Side-chain swaps in a minibinder against a GNAT family acetyltransferase

The landmark of this site was a loop isoleucine, around which the starting binder gathered a cluster of mostly aromatic side chains. It belongs to the target, an acetyltransferase (GNAT) family protein from Eubacteriales.

Target sequence: MRERKKEMNVISIKKHPEYKDRAIKYFQSKWASKNSMKVYEDCITNCITTSNPLPQWYLLMDNDNIIGCAGLITNDFISRMDLYPWVCAVYIEKEYRGNAYGSILLEQAKKDAKEGGFPHLYLCTDHIGYYEKYGFQYIGTGYHPWGDNSRIYGITL

Starting minibinder, 78 residues: SLYQEVLSVIESMKDDNTEHFQSLARSFFDFAAAADDLDSPQFQEDVAYYLKKFRKLKERRENGESLDAYSFFNISYV

A model of the two together, with the target as the first chain:
């Protein structure tokens, strides 16, 4: 069986606002705490009406099933506020992992960042060696408001 | 060795079902499997980084602290 990727589709909420309520619930289920539920509701709702190229929020779909998500935002709560934009909140359902489906979301974020006029795209992560395989370059450590640090990666678009 | 210390911490947390721990553990094993030179200074530095992260997770769990590490900046393995 040579077909390695199913027919996966990326939905940008900015372009497909009919997915708004589903996206809010999905992001909340994966990322929100009791204290941050409103953050996801607000940021996803307001991506629809802005003329700014950021933020964008994505769902990865297997037919009508949501199997992953990601965001493209101004700053991922990290000290390098001079760097933008950031791909963030990348998640793939456990059953779908190992198939490089997250790369579909990364490629969409790259495309949209480039179309938005940004020469670079950044991410922060605890992982070593993973994002290098997708052309990202380690550029240093960043610091979060809650005291942790992360590795920062960038790519030229 | 620092590598064996990481393995020891991971084993001590083997019943941790959180996405944070599971993702970090997978990241470490993939990192180690891809390594060319286990004795290089860069490999040792990277292992020390993982050890620090795992020890912090273990400490927070043992202290009963909330593991609300999920945020926009935790990117899951793709």
């Amino acid at each position: 069986m040579r077909e390695r990727k199913k027919e996966m589709n990326v939905i940008s909420i900015k372009k497909h606002p009919e997915y708004k309520d589903r996206a809010i619930k999905y992001f909340q289920s994966k990322w929100a705490s009791k204290n941050s539920m409103k953050v996801y509701e607000d940021c996803i709702t307001n991506c629809i009406t802005t003329s700014n190229p950021l933020p964008q929020w994505y769902l990865l779909m297997d037919n009508d099933n949501i199997i992953g998500c990601a965001g493209l935002i101004t700053n991922d709560f990290i000290s390098r506020m001079d760097l933008y934009p950031w791909v963030c909140a990348v998640y793939i359902e456990k059953e779908y992992r190992g198939n490089a489906y997250g790369s579909i979301l990364l490629e969409q974020a790259k495309k949209d960042a480039k179309e938005g006029g940004f020469p670079h795209l950044y991410l922060c992560t605890d992982h070593i060696g993973y994002y290098e395989k997708y052309g990202f370059q380690y550029i240093g450590t960043g610091y979060h408001p809650w005291g942790d640090n992360s590795r920062i990666y960038g790519i030229t678009l | 060795s620092l590598y064996q210390e990481v393995l020891s911490v991971i084993e001590s947390m083997k019943d941790d079902n959180t996405e944070h721990f599971q993702s970090l553990a997978r990241s470490f094993f993939d990192f180690a499997a891809a390594a060319d030179d286990l004795d290089s200074p860069q490999f040792q530095e990277d292992v020390a980084y993982y050890l620090k992260k795992f020890r912090k997770l273990k400490e927070r769990r043992e202290n009963g602290e909330s593991l609300d590490a999920y945020s926009f900046f935790n990117i899951s393995y793709v």

The binder met the target with its second and third helices and its C-terminal loop. All structures, and all verdicts on binding, were computed rather than measured. Each step was made on the best design so far, called the reference, and compared with it.

1. S71R replaced a serine in the binder's terminal loop that only grazed target Trp31 and Trp146. The variant's predicted engagement with the target intensified greatly, and it became the reference. Arg71 lay against target Lys30 and Trp31 and hydrogen-bonded to the Lys30 backbone, so its longer reach probably helped seat the loop. Binder Ser76 also gained bonds to target His127 and Tyr131.

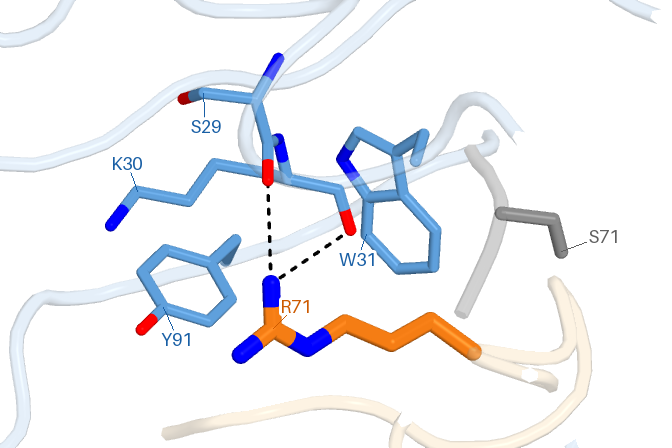
S71R near target Lys30 and Trp31, with the old binder laid onto the new pose, the old side chain gray, the new one orange and target residues blue. These views use one predicted model apiece and draw its polar contacts as dashes; a bond that most other predictions lack is treated as absent in the text.

2. F31L changed a helix 2 phenylalanine that rested on the landmark, target Ile128. Predicted binding went down, and Phe31 stayed. Leucine still touched Ile128, so the contacts gave no clear explanation, though a broad ring may cover that branched side chain better.

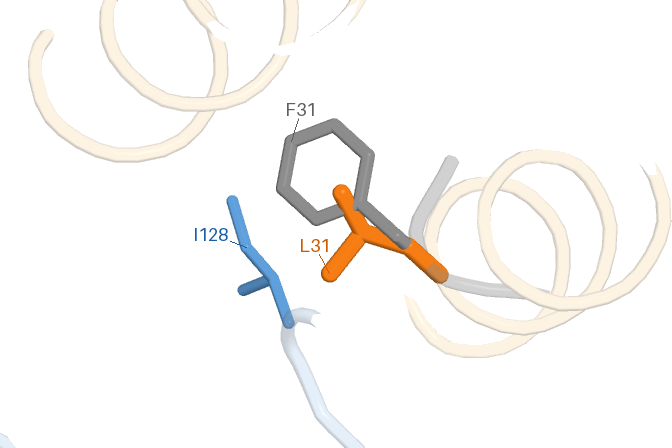
F31L beside target Ile128.

3. Y50F and K53G came together on helix 3. Tyr50 had touched target Ile128 and hydrogen-bonded to its backbone, while Lys53 had salt-bridged target Asp126 and Asp148 and bonded to the Asn149 backbone. The variant was expected to bind far more weakly than the reference and was dropped. Phe50 kept the packing without the hydrogen bond, and Gly53 made no lasting contact. Either loss could have mattered.

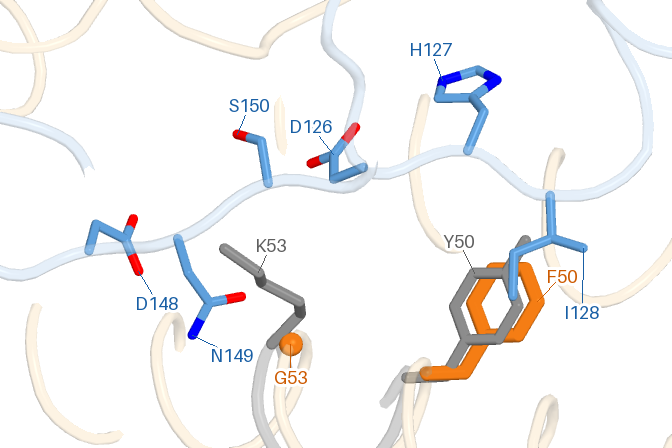
Y50F and K53G with target Asp126, Ile128, Asp148 and Asn149.

4. Y50W and F72N replaced the tyrosine bonded to target Ile128 and a loop phenylalanine that brushed target Trp31. After these swaps, the binder was predicted to hold more loosely, so neither was kept. Trp50 leaned on target His127 and Ile128 without the backbone bond, and Asn72 only skimmed target Trp31 and Ala32. This step alone could not separate their effects.

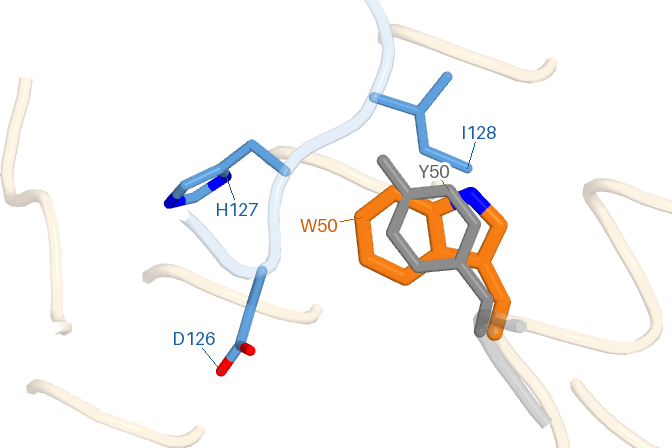
Y50W with target Asp126, His127 and Ile128.

5. Y50W came alone, again replacing the tyrosine at target Ile128. Computed engagement faded sharply, and Tyr50 stayed. Tryptophan touched target His127 and Ile128 but missed the backbone bond, and binder Lys53 lost its bridge to target Asp148. Extra ring surface apparently could not replace a well-placed hydroxyl. The milder loss in step 4 suggested that F72N had softened the damage.

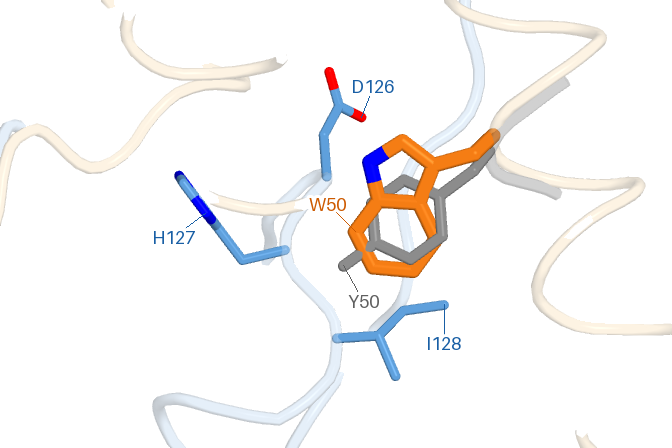
Y50W beside target His127 and Ile128.

6. E19R reversed the charge of a helix 2 glutamate that salt-bridged target Arg97 and both touched and hydrogen-bonded to Tyr91. Modelled binding went down steeply, and the swap was discarded. Arg19 instead bonded to the backbone of target Lys30, while binder Arg71 lost its own bond there. The likely costs were a broken charge pair and competition between the binder's arginines.

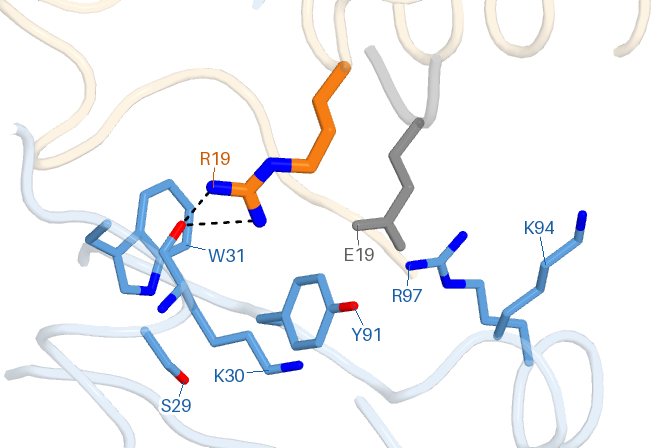
E19R among target Lys30, Tyr91 and Arg97.

7. F72L and S76T both altered the terminal loop. Phe72 had lightly touched target Trp31, and Ser76 had hydrogen-bonded to target Tyr131 and, through its backbone, His127. Weaker binding than the reference was predicted, so both were dropped. Leu72 reached target Tyr40 and Phe77, and Thr76 met target Val90 but lost the Tyr131 bond. Binder Arg71 also lost its bond to target Lys30, suggesting a less favorable loop arrangement that could not be pinned on either swap.

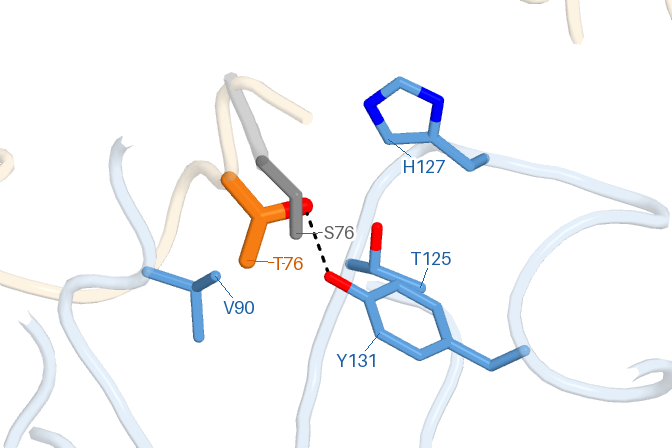
S76T with target Val90, His127 and Tyr131.

8. Y77W enlarged a loop tyrosine that nestled against target Trp31, Tyr91 and Arg97 and paired its backbone with Val90 and Ile92. Afterwards the binder was expected to bind more loosely, and Tyr77 remained. Trp77 made only glancing contact with target Ile92 and Arg97. The indole was probably too bulky to let the backbones pair.

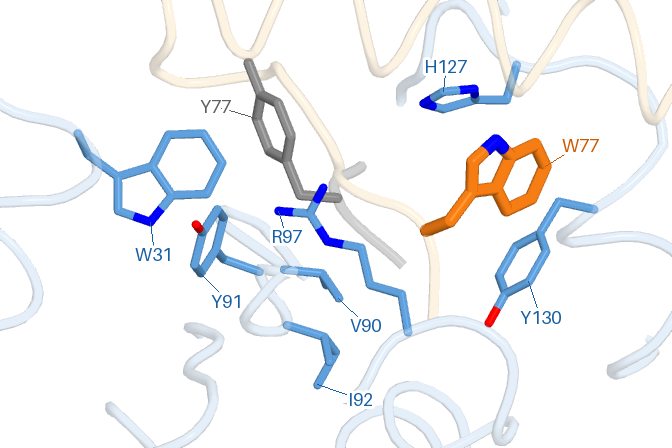
Y77W among target Trp31, Val90, Tyr91, Ile92 and Arg97.

9. R71E put an acid in place of the loop arginine lying on target Lys30 and Trp31. The variant's predicted engagement fell away markedly, leaving the reference unchanged. Glu71 sat against target Trp146 instead. A carboxylate cannot donate a hydrogen bond to a backbone carbonyl as arginine can, which may explain part of the loss.

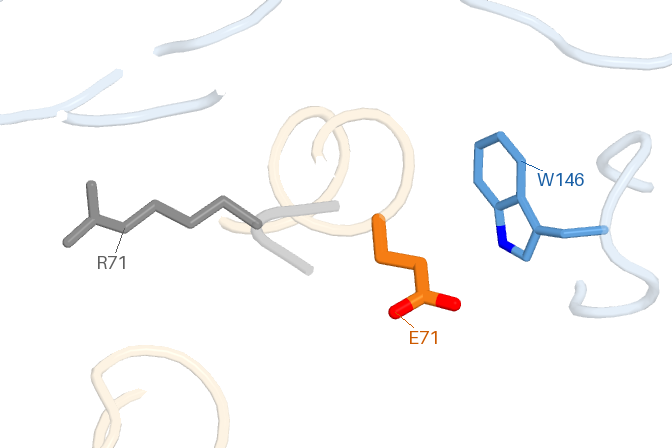
R71E near target Trp146, with the old binder laid onto the new pose.

10. K53L and R71H replaced the lysine bridging target Asp126 and Asp148 and the arginine bonded to target Lys30. Computed binding went far down, and neither swap survived. Leu53 touched Asp126 with no charge to offer, and His71 scarcely reached target Trp31. Both positions lost polar contacts, so both may have contributed.

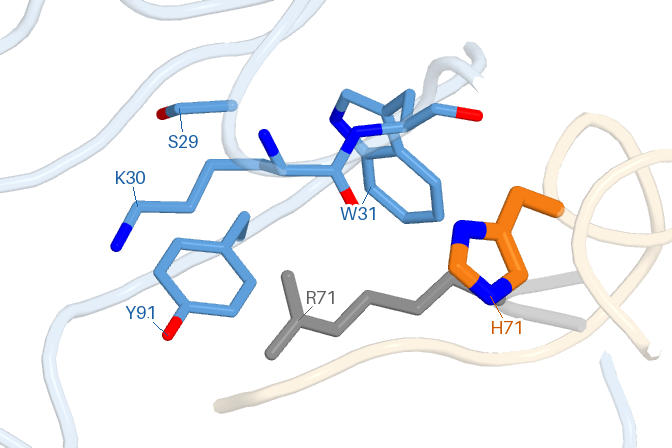
R71H near target Lys30 and Trp31.

11. K53N and R60H changed helix 3, where Lys53 paired with the target aspartates and Arg60 just brushed target Trp146 and Asp148. The variant was expected to show weaker binding than the reference and was set aside. Asn53 hardly met Asp126, and His60 had no stable partner. Removing positive charge beside an acidic patch plausibly hurt, although binder Lys56 picked up a bridge to Asp148.

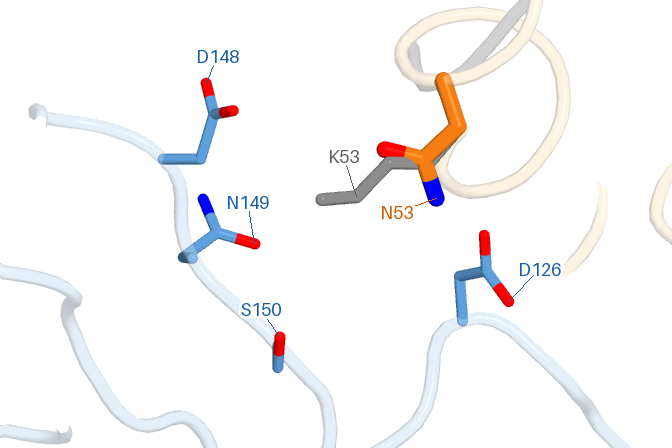
K53N with target Asp126, Asp148 and Asn149.

12. S23A and K53F replaced a helix 2 serine in faint contact with target His127 and the lysine that bridged the target aspartates. After the pair, the modelled hold was looser, and the reference stood. Ala23 made no persistent contact, while Phe53 lay on target Asp126 without salt bridges. The missing charge was again a likely cause, though it was not isolated.

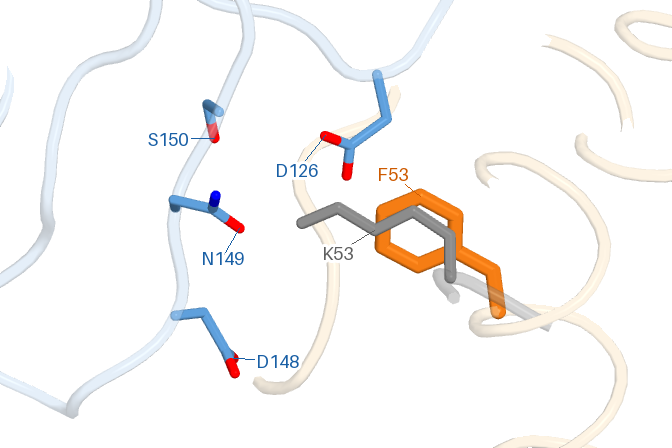
K53F with target Asp126, Asp148 and Asn149.

13. S76K lengthened the loop serine bonded to target Tyr131 and His127. Predicted engagement remained about steady, so Ser76 was retained. Lys76 kept the His127 bond, touched target Val90 and Tyr131, salt-bridged target Asp76 and bonded to the Cys124 backbone. These gains may have been offset by the lost Tyr131 hydrogen bond and the cost of confining a flexible, charged side chain.

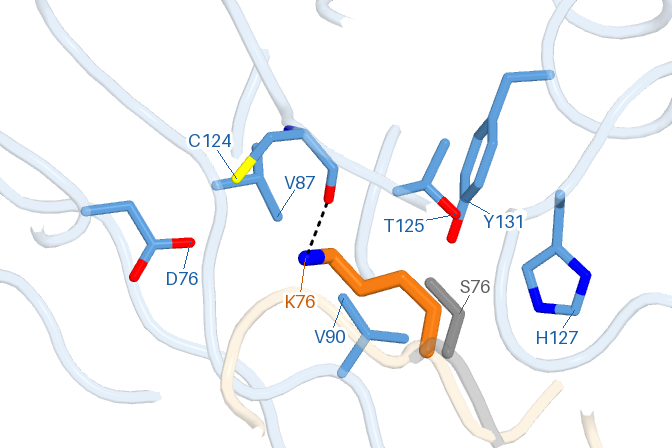
S76K among target Asp76, Val90, Cys124, His127 and Tyr131.

14. Q22N shortened a helix 2 glutamine bonded to target Lys94, and F73P replaced a loop phenylalanine touching target Trp31, Asp76 and Phe77. Predicted binding went up, and both swaps entered the reference. Asn22 had no lasting contact and Pro73 touched only Trp31, but binder Ile75 and Ser76 gained packing against target His127 and Val90, respectively. Proline may have stiffened the loop in a useful shape, although neither swap was tried alone.

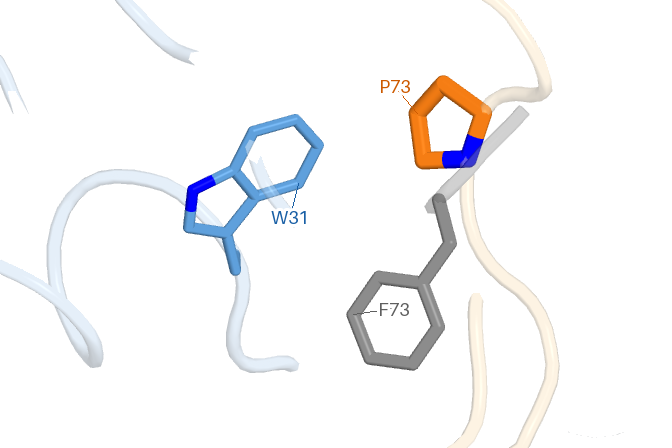
F73P beside target Trp31, with the old binder laid onto the new pose.

15. P73L exchanged the new proline, which rested on target Trp31. The variant was computed to bind more weakly than the reference, so Pro73 stayed. Leu73 additionally reached target Tyr40, Phe77 and Ala89, while binder Asn74 lost its packing against target Asp126. Loop shape therefore seemed to matter more here than contact area.

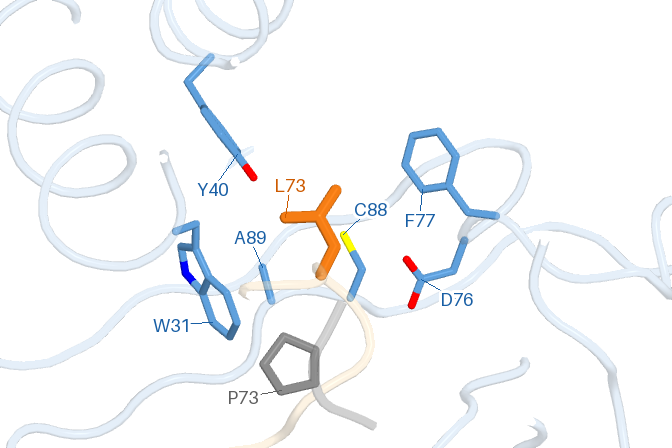
P73L near target Trp31, Tyr40, Phe77 and Ala89, with the old binder laid onto the new pose.

16. K53L, alone this time, replaced the lysine tied to target Asp126, Asp148 and the Asn149 backbone. After the swap, the binder was predicted to bind far more loosely, and Lys53 was kept. Leucine preserved the packing on Asp126 but none of the polar bonds. This was the clearest sign that the charged amine mattered, and it fitted every earlier variant lacking it.

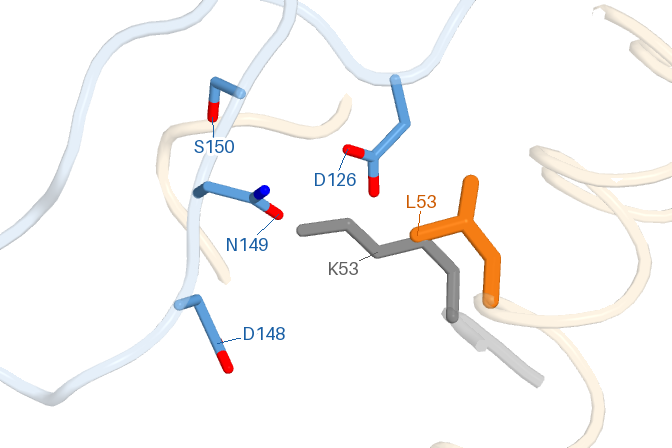
K53L with target Asp126, Asp148 and Asn149.

17. D46N neutralized a helix 3 aspartate lying against target Ile128. The variant's modelled engagement faded, and Asp46 stayed. Asn46 touched Ile128 just as before. Binder Asn74 lost its packing against target Asp126, but the local contacts did not explain the result.

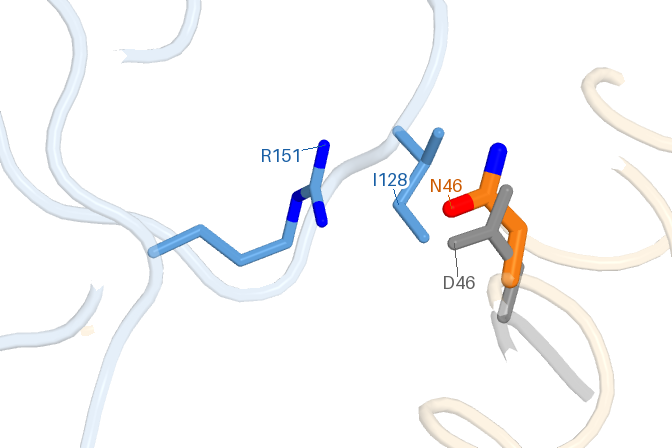
D46N near target Ile128 and Arg151.

18. V78Y enlarged the binder's C-terminal valine, which touched target Tyr130 and shared a backbone hydrogen bond with Gly98. Predicted binding went down heavily, and the swap was rejected. Tyr78 kept both contacts and added target His127, but binder Ile75 and Ser76 lost the packing gained in step 14. The ring probably crowded its neighbors out of place.

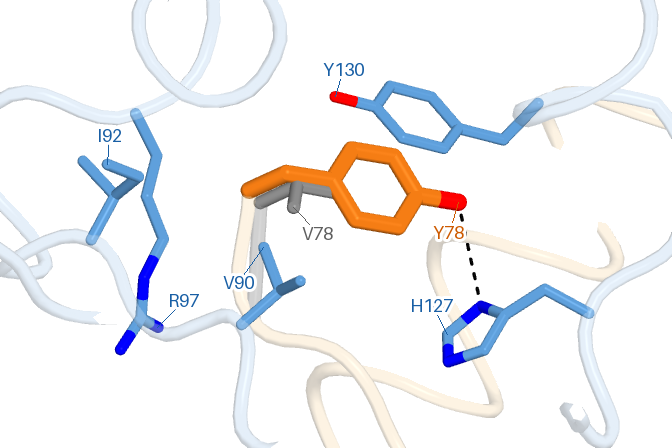
V78Y among target Val90, His127 and Tyr130.

The best design overall came from step 14. It carried Q22N, S71R and F73P and was predicted, with a confidently modelled interface, to bind far better than the start.

Final sequence: SLYQEVLSVIESMKDDNTEHFNSLARSFFDFAAAADDLDSPQFQEDVAYYLKKFRKLKERRENGESLDAYRFPNISYV

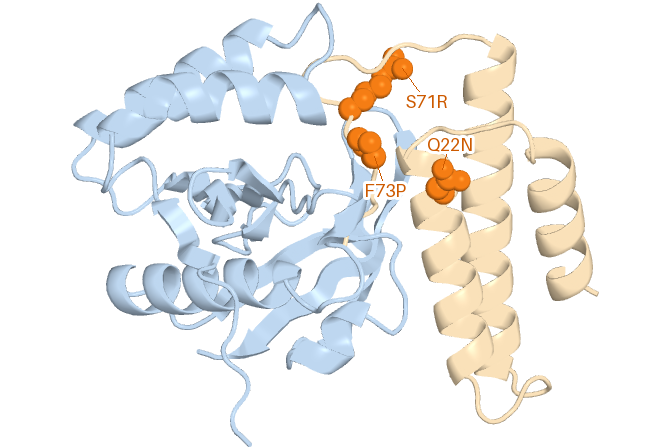
The whole final complex, with the target pale blue, the binder pale orange and the side chains that differ from the start as orange spheres.

On the binder's helices, the predictions favored well-placed polar groups. Position 53 called for lysine facing target Asp126 and Asp148, and position 19 for glutamate facing target Arg97 and Tyr91. Around target Ile128, the preferred binder residues were Phe31, Asp46 and Tyr50, whose hydroxyl reached the target backbone.

In the terminal loop, they favored arginine at 71, although it rested on target Trp146 in the final model, so its bond to Lys30 may not be the whole story. They also favored proline at 73, tyrosine at 77 with its backbone paired to target Val90 and Ile92, and a compact valine at 78. Position 76 accepted serine or lysine. Binder Tyr49 and Asn74 hydrogen-bonded to target Asp126 and its surroundings but were never varied.

The predictions argued against removing or reversing the charges at binder positions 19, 46, 53 and 71, and against larger rings at 50 and 77 or a ring at 78. Added contact area was a poor guide when it came at the expense of an existing hydrogen bond or the fit of the loop.